A helical glutamate on the target, a glutaredoxin family protein from Bacillaceae, meets both chains of the starting antibody Fv, lying against a heavy-chain proline and pairing with a light-chain arginine. All structures and outcomes here come from computation, not experiment.

Target: MNIVVYSHSNCIYCNHQKQWMEENNIEFQEKDIKNDQESYMEFLKIKAPGTPFTIIKTKKTEHQIIGFNKEQLTKLLLQPNRMEQ

Starting design: VH: DVQLQESGPSLVKPSQTLSLTCSVTGDPISVKKLSWIRKFPGNRLEYMGYVLRSGDTYYNPSLKSRISITRDTSKNQYYLDLNSVTTEDTATYYCANGPLDYWGQGTLVTVSA VL: DIVLTQSPATLSVTPGNSVSLSCRASQSVGNWLHWYQQKSHESPRLLIKFASTRLSGIPSRFSGSGSGTDFTLSINSVETEDFGMYFCQQRITQNPTFGGGTKLEIK

Computed backbone of the complex, before any changes:
Amino acid sequence: MNIVVYSHSNCIYCNHQKQWMEENNIEFQEKDIKNDQESYMEFLKIKAPGTPFTIIKTKKTEHQIIGFNKEQLTKLLLQPNRMEQ
Amino acid sequence: DVQLQESGPSLVKPSQTLSLTCSVTGDPISVKKLSWIRKFPGNRLEYMGYVLRSGDTYYNPSLKSRISITRDTSKNQYYLDLNSVTTEDTATYYCANGPLDYWGQGTLVTVSA
Amino acid sequence: DIVLTQSPATLSVTPGNSVSLSCRASQSVGNWLHWYQQKSHESPRLLIKFASTRLSGIPSRFSGSGSGTDFTLSINSVETEDFGMYFCQQRITQNPTFGGGTKLEIK
């Protein structure tokens, strides 16, 4: 399972989501679109509608979450059998 | 309960590659992000980067051309390689988990001719 | 990079007295400011996360306050075990940075 969050430090909801994820022991790759040019170019290429934008990839599925949707993130990341090694 | 332990050489010559290992015991599955931090003489701390268990990485831009952080999940080991070292890379090197609430004991690496 | 400036550089105190350690950020870090203690020959120990949340096992005499750019670590009734270095750290950006530290020493 691969978790990527596109974010920037001036995004209040990004900071809330990252804190919530840390408090729930959910590690992820952050892609800082303000301070990392490569991440900004990726963000434009995938045509993400805004931040935070979360991509959760498994072997068979990909989920894209727009905004800090705690209910959807809980369902996908904190349900039984959700965790990979 | 998680334990982190750095290992590797204490002396490295200039222009060589500094290579360190972080071994994770206790509850290694709980460590999903492994960070490297160093402390220079004079008490300056520098975040170097991380690797996730997935293999995804982040590197401090100041080190990006010289640093590689990797892992072997079957051994619960994480690795730091820092290329082309100079005496300015002399520091105590630490590994730590993602939230930086579990740290190894640190290992002093001296870069000297 | 976000620069964290800690003051004073050294703080001499008699055990039993209270002290405050300052950390100022060059730009807003929200509440993403963390405090560490490091004693001689030890690794850093996280005391306070997210400006004011004390970790389990940290004595209640430690408290953190502030938001944005100005932060304080308070130690009420300093004990002899409290002497050492104190560092603040921000993680609001992908490149975490640390303050230069405050040395707390016996007067």

That glutamate is Glu22. Numbering runs sequentially along each chain, and residues without a heavy-chain or light-chain label belong to the target. Each mutant is built on and compared with the reference, the best design so far.

Problem. Heavy-chain Lys33 forms a salt bridge with Glu27, and heavy-chain Leu52 rests on Phe28 and Gln29. What follows from K33Y with L52Q?

Solution. The pair is expected to hurt badly. No reliable pose emerges. Losing the charge pair, the nonpolar packing or both could be responsible.

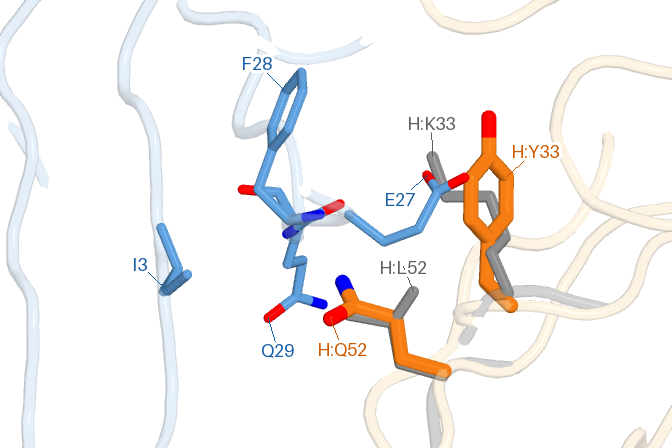
Heavy-chain K33Y and L52Q overlaid on the earlier pose near Glu27, Phe28 and Gln29, with old side chains gray, new ones orange and target residues blue. Dashes in these pictures mark polar contacts in a single prediction; the description keeps to bonds found in a majority of the models.

Problem. Heavy-chain Ser54 grazes Asn2, while light-chain Phe50 lies against Gln19 and Glu22. How do S54R and F50L fare together?

Solution. They are expected to hurt greatly, leaving the complex uncertain. Leucine may cover the helix poorly, but the arginine could also be at fault.

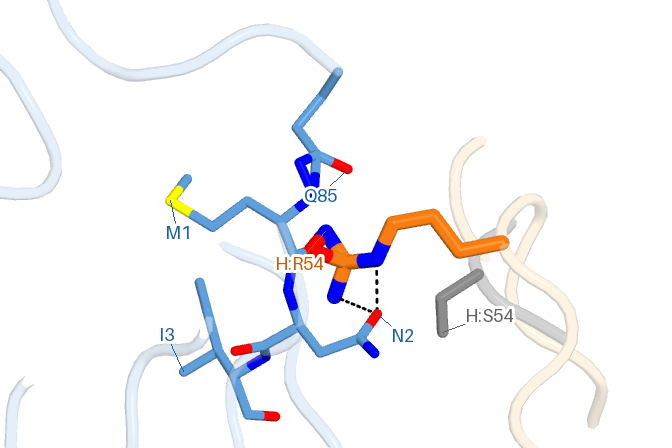
Heavy-chain S54R beside Met1, Asn2 and Ile3.

Problem. Heavy-chain Pro99, in CDR-H3, touches Glu22. What does P99Y do?

Solution. Little change is expected, so the reference stays. Tyrosine reaches Glu22, Ile26 and Glu27 and hydrogen-bonds to the Ile26 backbone. Why this brings no gain is unclear.

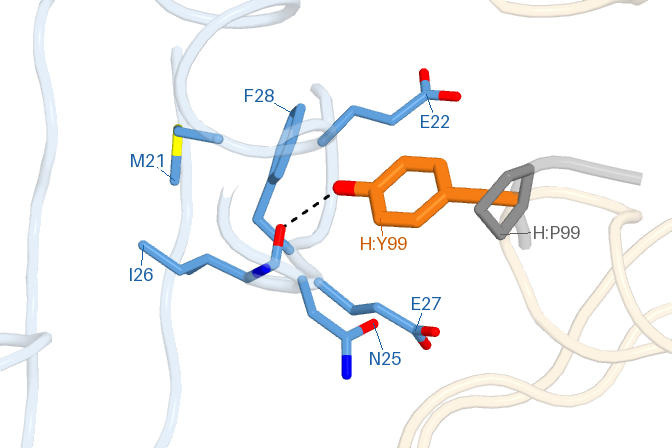
Heavy-chain P99Y with Glu22, Ile26 and Glu27.

Problem. Heavy-chain Asp56 hydrogen-bonds to Asn2 and contacts Gln29, and light-chain Gln94 touches Asp32. What about D56G with Q94N?

Solution. This mutant is expected to help and becomes the reference. The glycine only brushes Gln29, while the asparagine settles against Glu30 and hydrogen-bonds to its backbone. That bond may be the benefit, or removing a negative charge from beside an acidic surface may be; neither mutation is isolated.

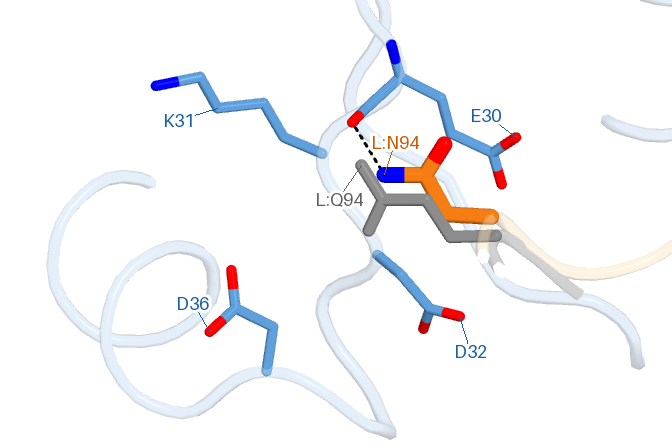
Light-chain Q94N near Glu30 and Asp32.

Problem. Light-chain Phe50 covers Gln19 and Glu22. What is the effect of F50V alone?

Solution. Valine is expected to hurt severely, and the antibody cannot be placed with confidence. Both aliphatic replacements now appear in poor mutants, suggesting that this helix face needs a broad ring.

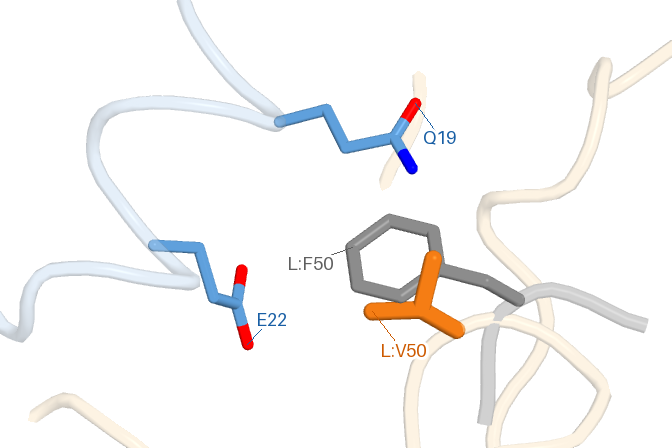
Light-chain F50V opposite Gln19 and Glu22.

Problem. Light-chain Trp32, in CDR-L1, leans on Lys18 and Gln19. How does W32E compare?

Solution. It is expected to hurt sharply, with no dependable pose. Glutamate could in principle pair with Lys18, but it gives up the large flat surface that probably matters here.

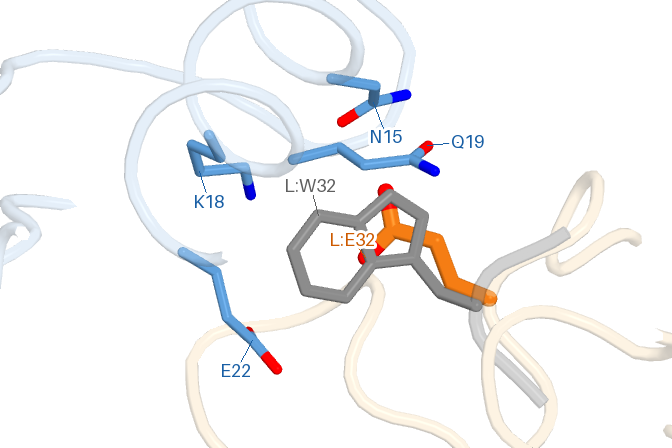
Light-chain W32E overlaid on the earlier pose near Lys18, Gln19 and Glu22.

Problem. At the same light-chain tryptophan, against Lys18 and Gln19, what does W32F do?

Solution. The expected effect is neutral, and tryptophan stays. Phenylalanine contacts Asn15, Lys18 and Gln19. Elsewhere, light-chain Asn94 reaches Asp32 and heavy-chain Pro99 leaves Glu22. A smaller aromatic ring seems sufficient to cover these side chains.

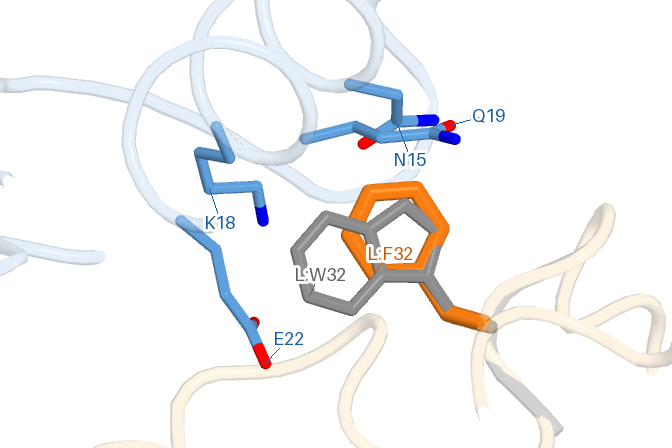
Light-chain W32F with Asn15, Lys18 and Gln19.

Problem. Light-chain Asn94 hydrogen-bonds to the Glu30 backbone. What happens with N94K?

Solution. Lysine is expected to hurt. It touches Glu30 and Asp32 and forms a salt bridge with Asp36, but the backbone bond disappears, as does one from heavy-chain Tyr50 to Glu30. An exposed salt bridge may be poor compensation, even with a new bond between heavy-chain Ser30 and Asn25.

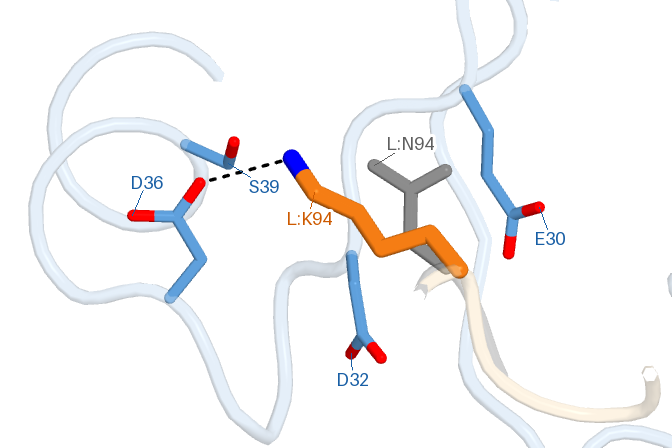
Light-chain N94K among Glu30, Asp32 and Asp36.

Problem. Heavy-chain Lys32 touches Glu27 and lies near the like-charged Arg82. Heavy-chain Lys33 pairs with Glu27 and hydrogen-bonds to the Phe28 backbone. What do K32S and K33M do together?

Solution. They are expected to hurt heavily, and no convincing complex forms. Any relief of repulsion is probably outweighed by leaving Glu27 without a positive partner, although the two mutations cannot be separated.

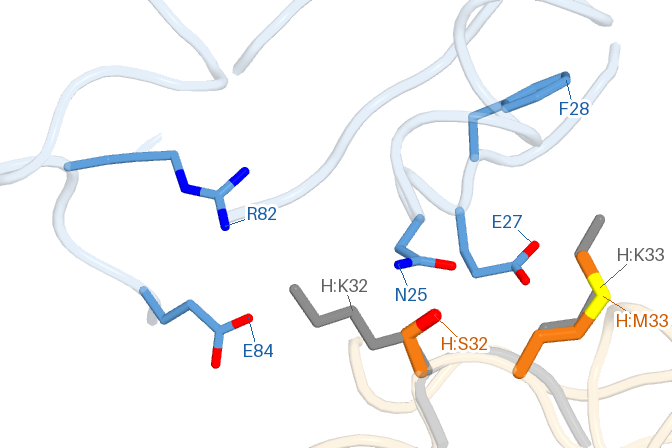
Heavy-chain K32S and K33M overlaid on the earlier pose near Glu27, Phe28 and Arg82.

Problem. Heavy-chain Tyr50 hydrogen-bonds to the Glu30 backbone, and light-chain Trp32 covers Lys18 and Gln19. What is the result of Y50L with W32R?

Solution. This combination is expected to hurt a great deal, leaving the pose unresolved. The leucine side chain cannot hydrogen-bond, and arginine replaces a ring with a positive charge near Lys18. Either could suffice.

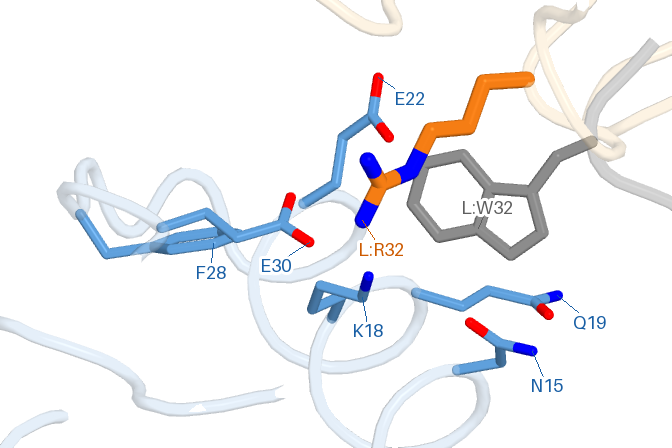
Light-chain W32R near Asn15, Lys18 and Gln19.

Problem. Heavy-chain Tyr50 bonds to the Glu30 backbone. What does Y50E do by itself?

Solution. It too is expected to hurt badly, giving no trustworthy pose. Like leucine, glutamate lacks the ring and hydroxyl that presumably reach this strand, and it adds negative charge near Glu30.

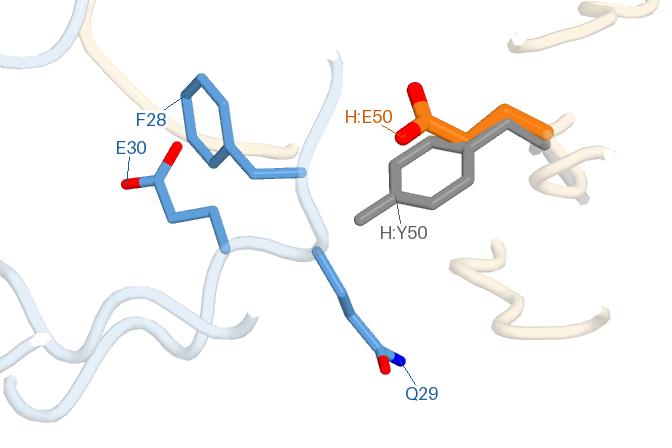
Heavy-chain Y50E overlaid on the earlier pose beside Phe28, Gln29 and Glu30.

Problem. Heavy-chain Thr57 hydrogen-bonds through its backbone to Gln29. How does T57W fare?

Solution. Tryptophan is expected to help and enters the reference. The backbone bond persists, and heavy-chain Lys32 is no longer close to Arg82. With no new contact from the ring, the gain is largely unexplained; a small shift in pose may contribute.

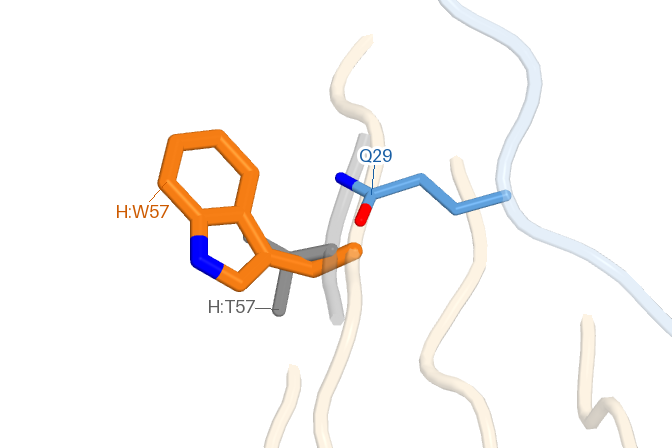
Heavy-chain T57W beside Gln29.

Problem. Heavy-chain Leu52 sits on Phe28 and Gln29, and heavy-chain Gly56 skims Gln29. What comes of L52I with G56A?

Solution. These mutations are expected to hurt. Isoleucine keeps the same partners and alanine rests against Gln29, so the contacts do not explain the loss. Earlier branching or an added methyl might strain CDR-H2.

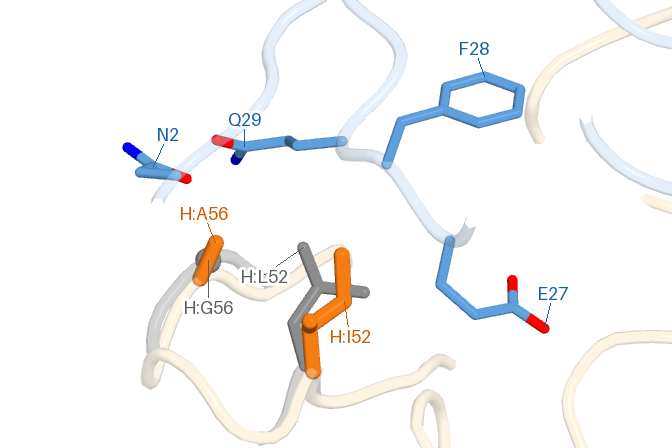
Heavy-chain L52I and G56A with Phe28 and Gln29.

Problem. Heavy-chain Pro99 lies against Glu22. What does P99R do?

Solution. No real difference is expected, and proline remains. Arginine keeps the Glu22 contact and hydrogen-bonds to Asn25, but makes no salt bridge. As with tyrosine, an added hydrogen bond does not seem to be enough.

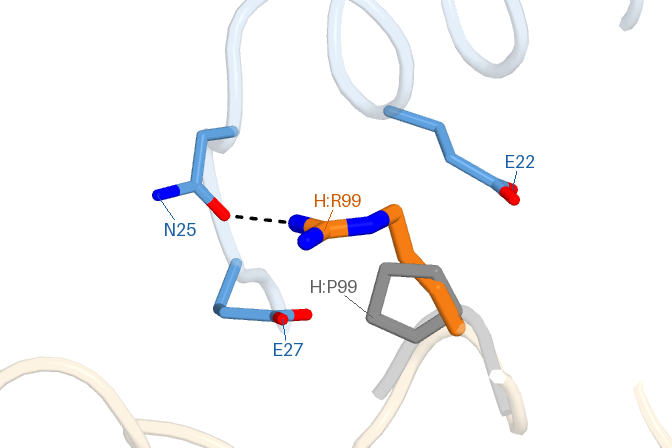
Heavy-chain P99R near Glu22, Asn25 and Glu27.

Problem. Heavy-chain Leu52 contacts Phe28 and Gln29. What is the effect of L52E?

Solution. Glutamate is expected to hurt greatly, and the pose becomes uncertain. It would put a charge into a packed spot near Glu27. The earlier glutamine mutant is also consistent with a need for a nonpolar side chain.

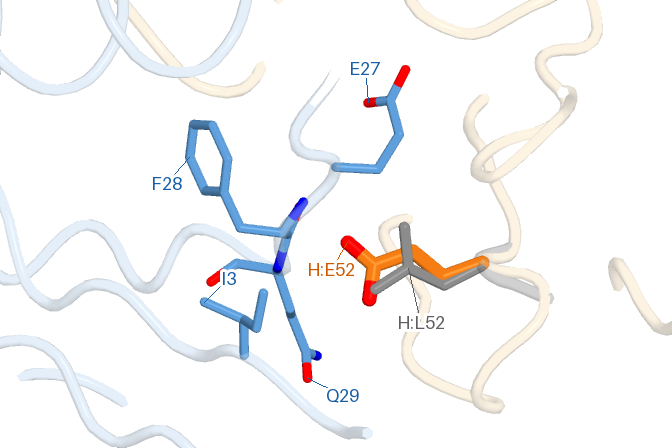
Heavy-chain L52E overlaid on the earlier pose near Glu27, Phe28 and Gln29.

Problem. Heavy-chain Ser54 scarcely reaches Met1 and Asn2, and heavy-chain Pro99 touches Glu22. What do S54W and P99R do together?

Solution. They are expected to help, and both join the reference. Tryptophan spreads over Asn2, Val4 and Gln29. Arginine contacts Glu22, bonds to Asn25 and now forms a salt bridge with Glu27, which heavy-chain Leu52 also reaches. Since P99R alone was neutral, the tryptophan probably drives the gain, directly or by helping position the arginine.

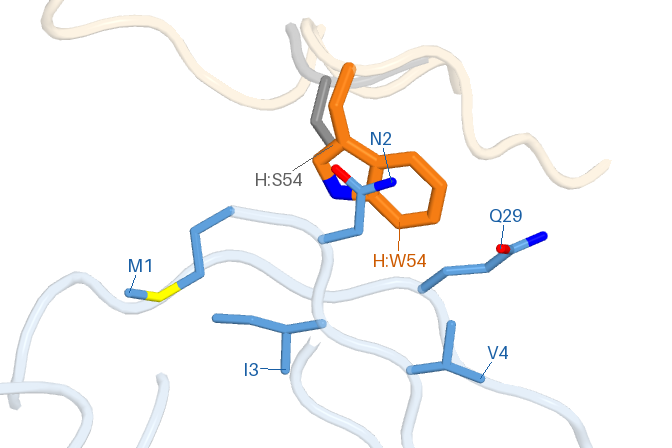
Heavy-chain S54W with Asn2, Val4 and Gln29.

Problem. Heavy-chain Trp54 covers Asn2, Val4 and Gln29, while heavy-chain Arg99 engages Glu22, Asn25 and Glu27. What about W54N with R99T?

Solution. This pair is expected to hurt severely. Asparagine only bonds to the Met1 backbone, threonine keeps just the Glu22 contact, and heavy-chain Leu52 leaves Glu27. The lost packing and salt bridge are likely causes, in unknown proportion.

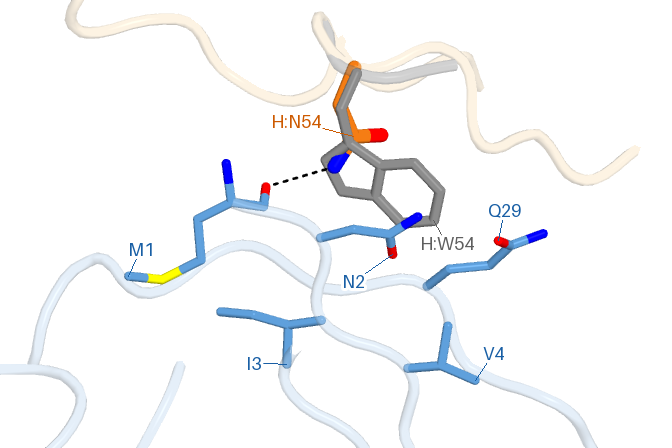
Heavy-chain W54N near Met1, Asn2, Val4 and Gln29.

The best design carries heavy-chain S54W, D56G, T57W and P99R and light-chain Q94N. It is predicted to be far better than the start, with a confidently modelled interface.

Final design: VH: DVQLQESGPSLVKPSQTLSLTCSVTGDPISVKKLSWIRKFPGNRLEYMGYVLRWGGWYYNPSLKSRISITRDTSKNQYYLDLNSVTTEDTATYYCANGRLDYWGQGTLVTVSA VL: DIVLTQSPATLSVTPGNSVSLSCRASQSVGNWLHWYQQKSHESPRLLIKFASTRLSGIPSRFSGSGSGTDFTLSINSVETEDFGMYFCQQRITNNPTFGGGTKLEIK

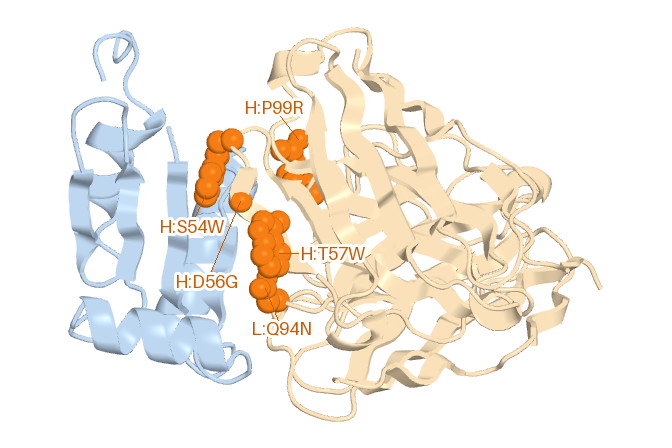
The final complex, with the target pale blue, the binder pale orange and side chains that differ from the start as orange spheres.

Against the helix bearing Lys18, Gln19 and Glu22, the predictions favor aromatic rings: tryptophan or phenylalanine at light-chain 32 and phenylalanine at light-chain 50. Light-chain Arg91, paired with Glu22, and light-chain Ile92, against Ser9 and Asn15, also contribute contacts but are untested.

Around Glu27, they favor keeping the positive charge of heavy-chain Lys32 and Lys33. Heavy-chain 99 is more permissive, with arginine favored in the company of heavy-chain Trp54, whose ring covers Asn2, Val4 and Gln29. From Phe28 to Glu30, they favor nonpolar heavy-chain Leu52, small heavy-chain Gly56, and hydrogen bonds involving backbone from heavy-chain Tyr50, heavy-chain Trp57 and light-chain Asn94.

The predictions disfavor replacing the contact rings with aliphatic or charged side chains, putting glutamate at heavy-chain 50 or 52, and trading hydrogen bonds to the Glu30 backbone for an outlying salt bridge.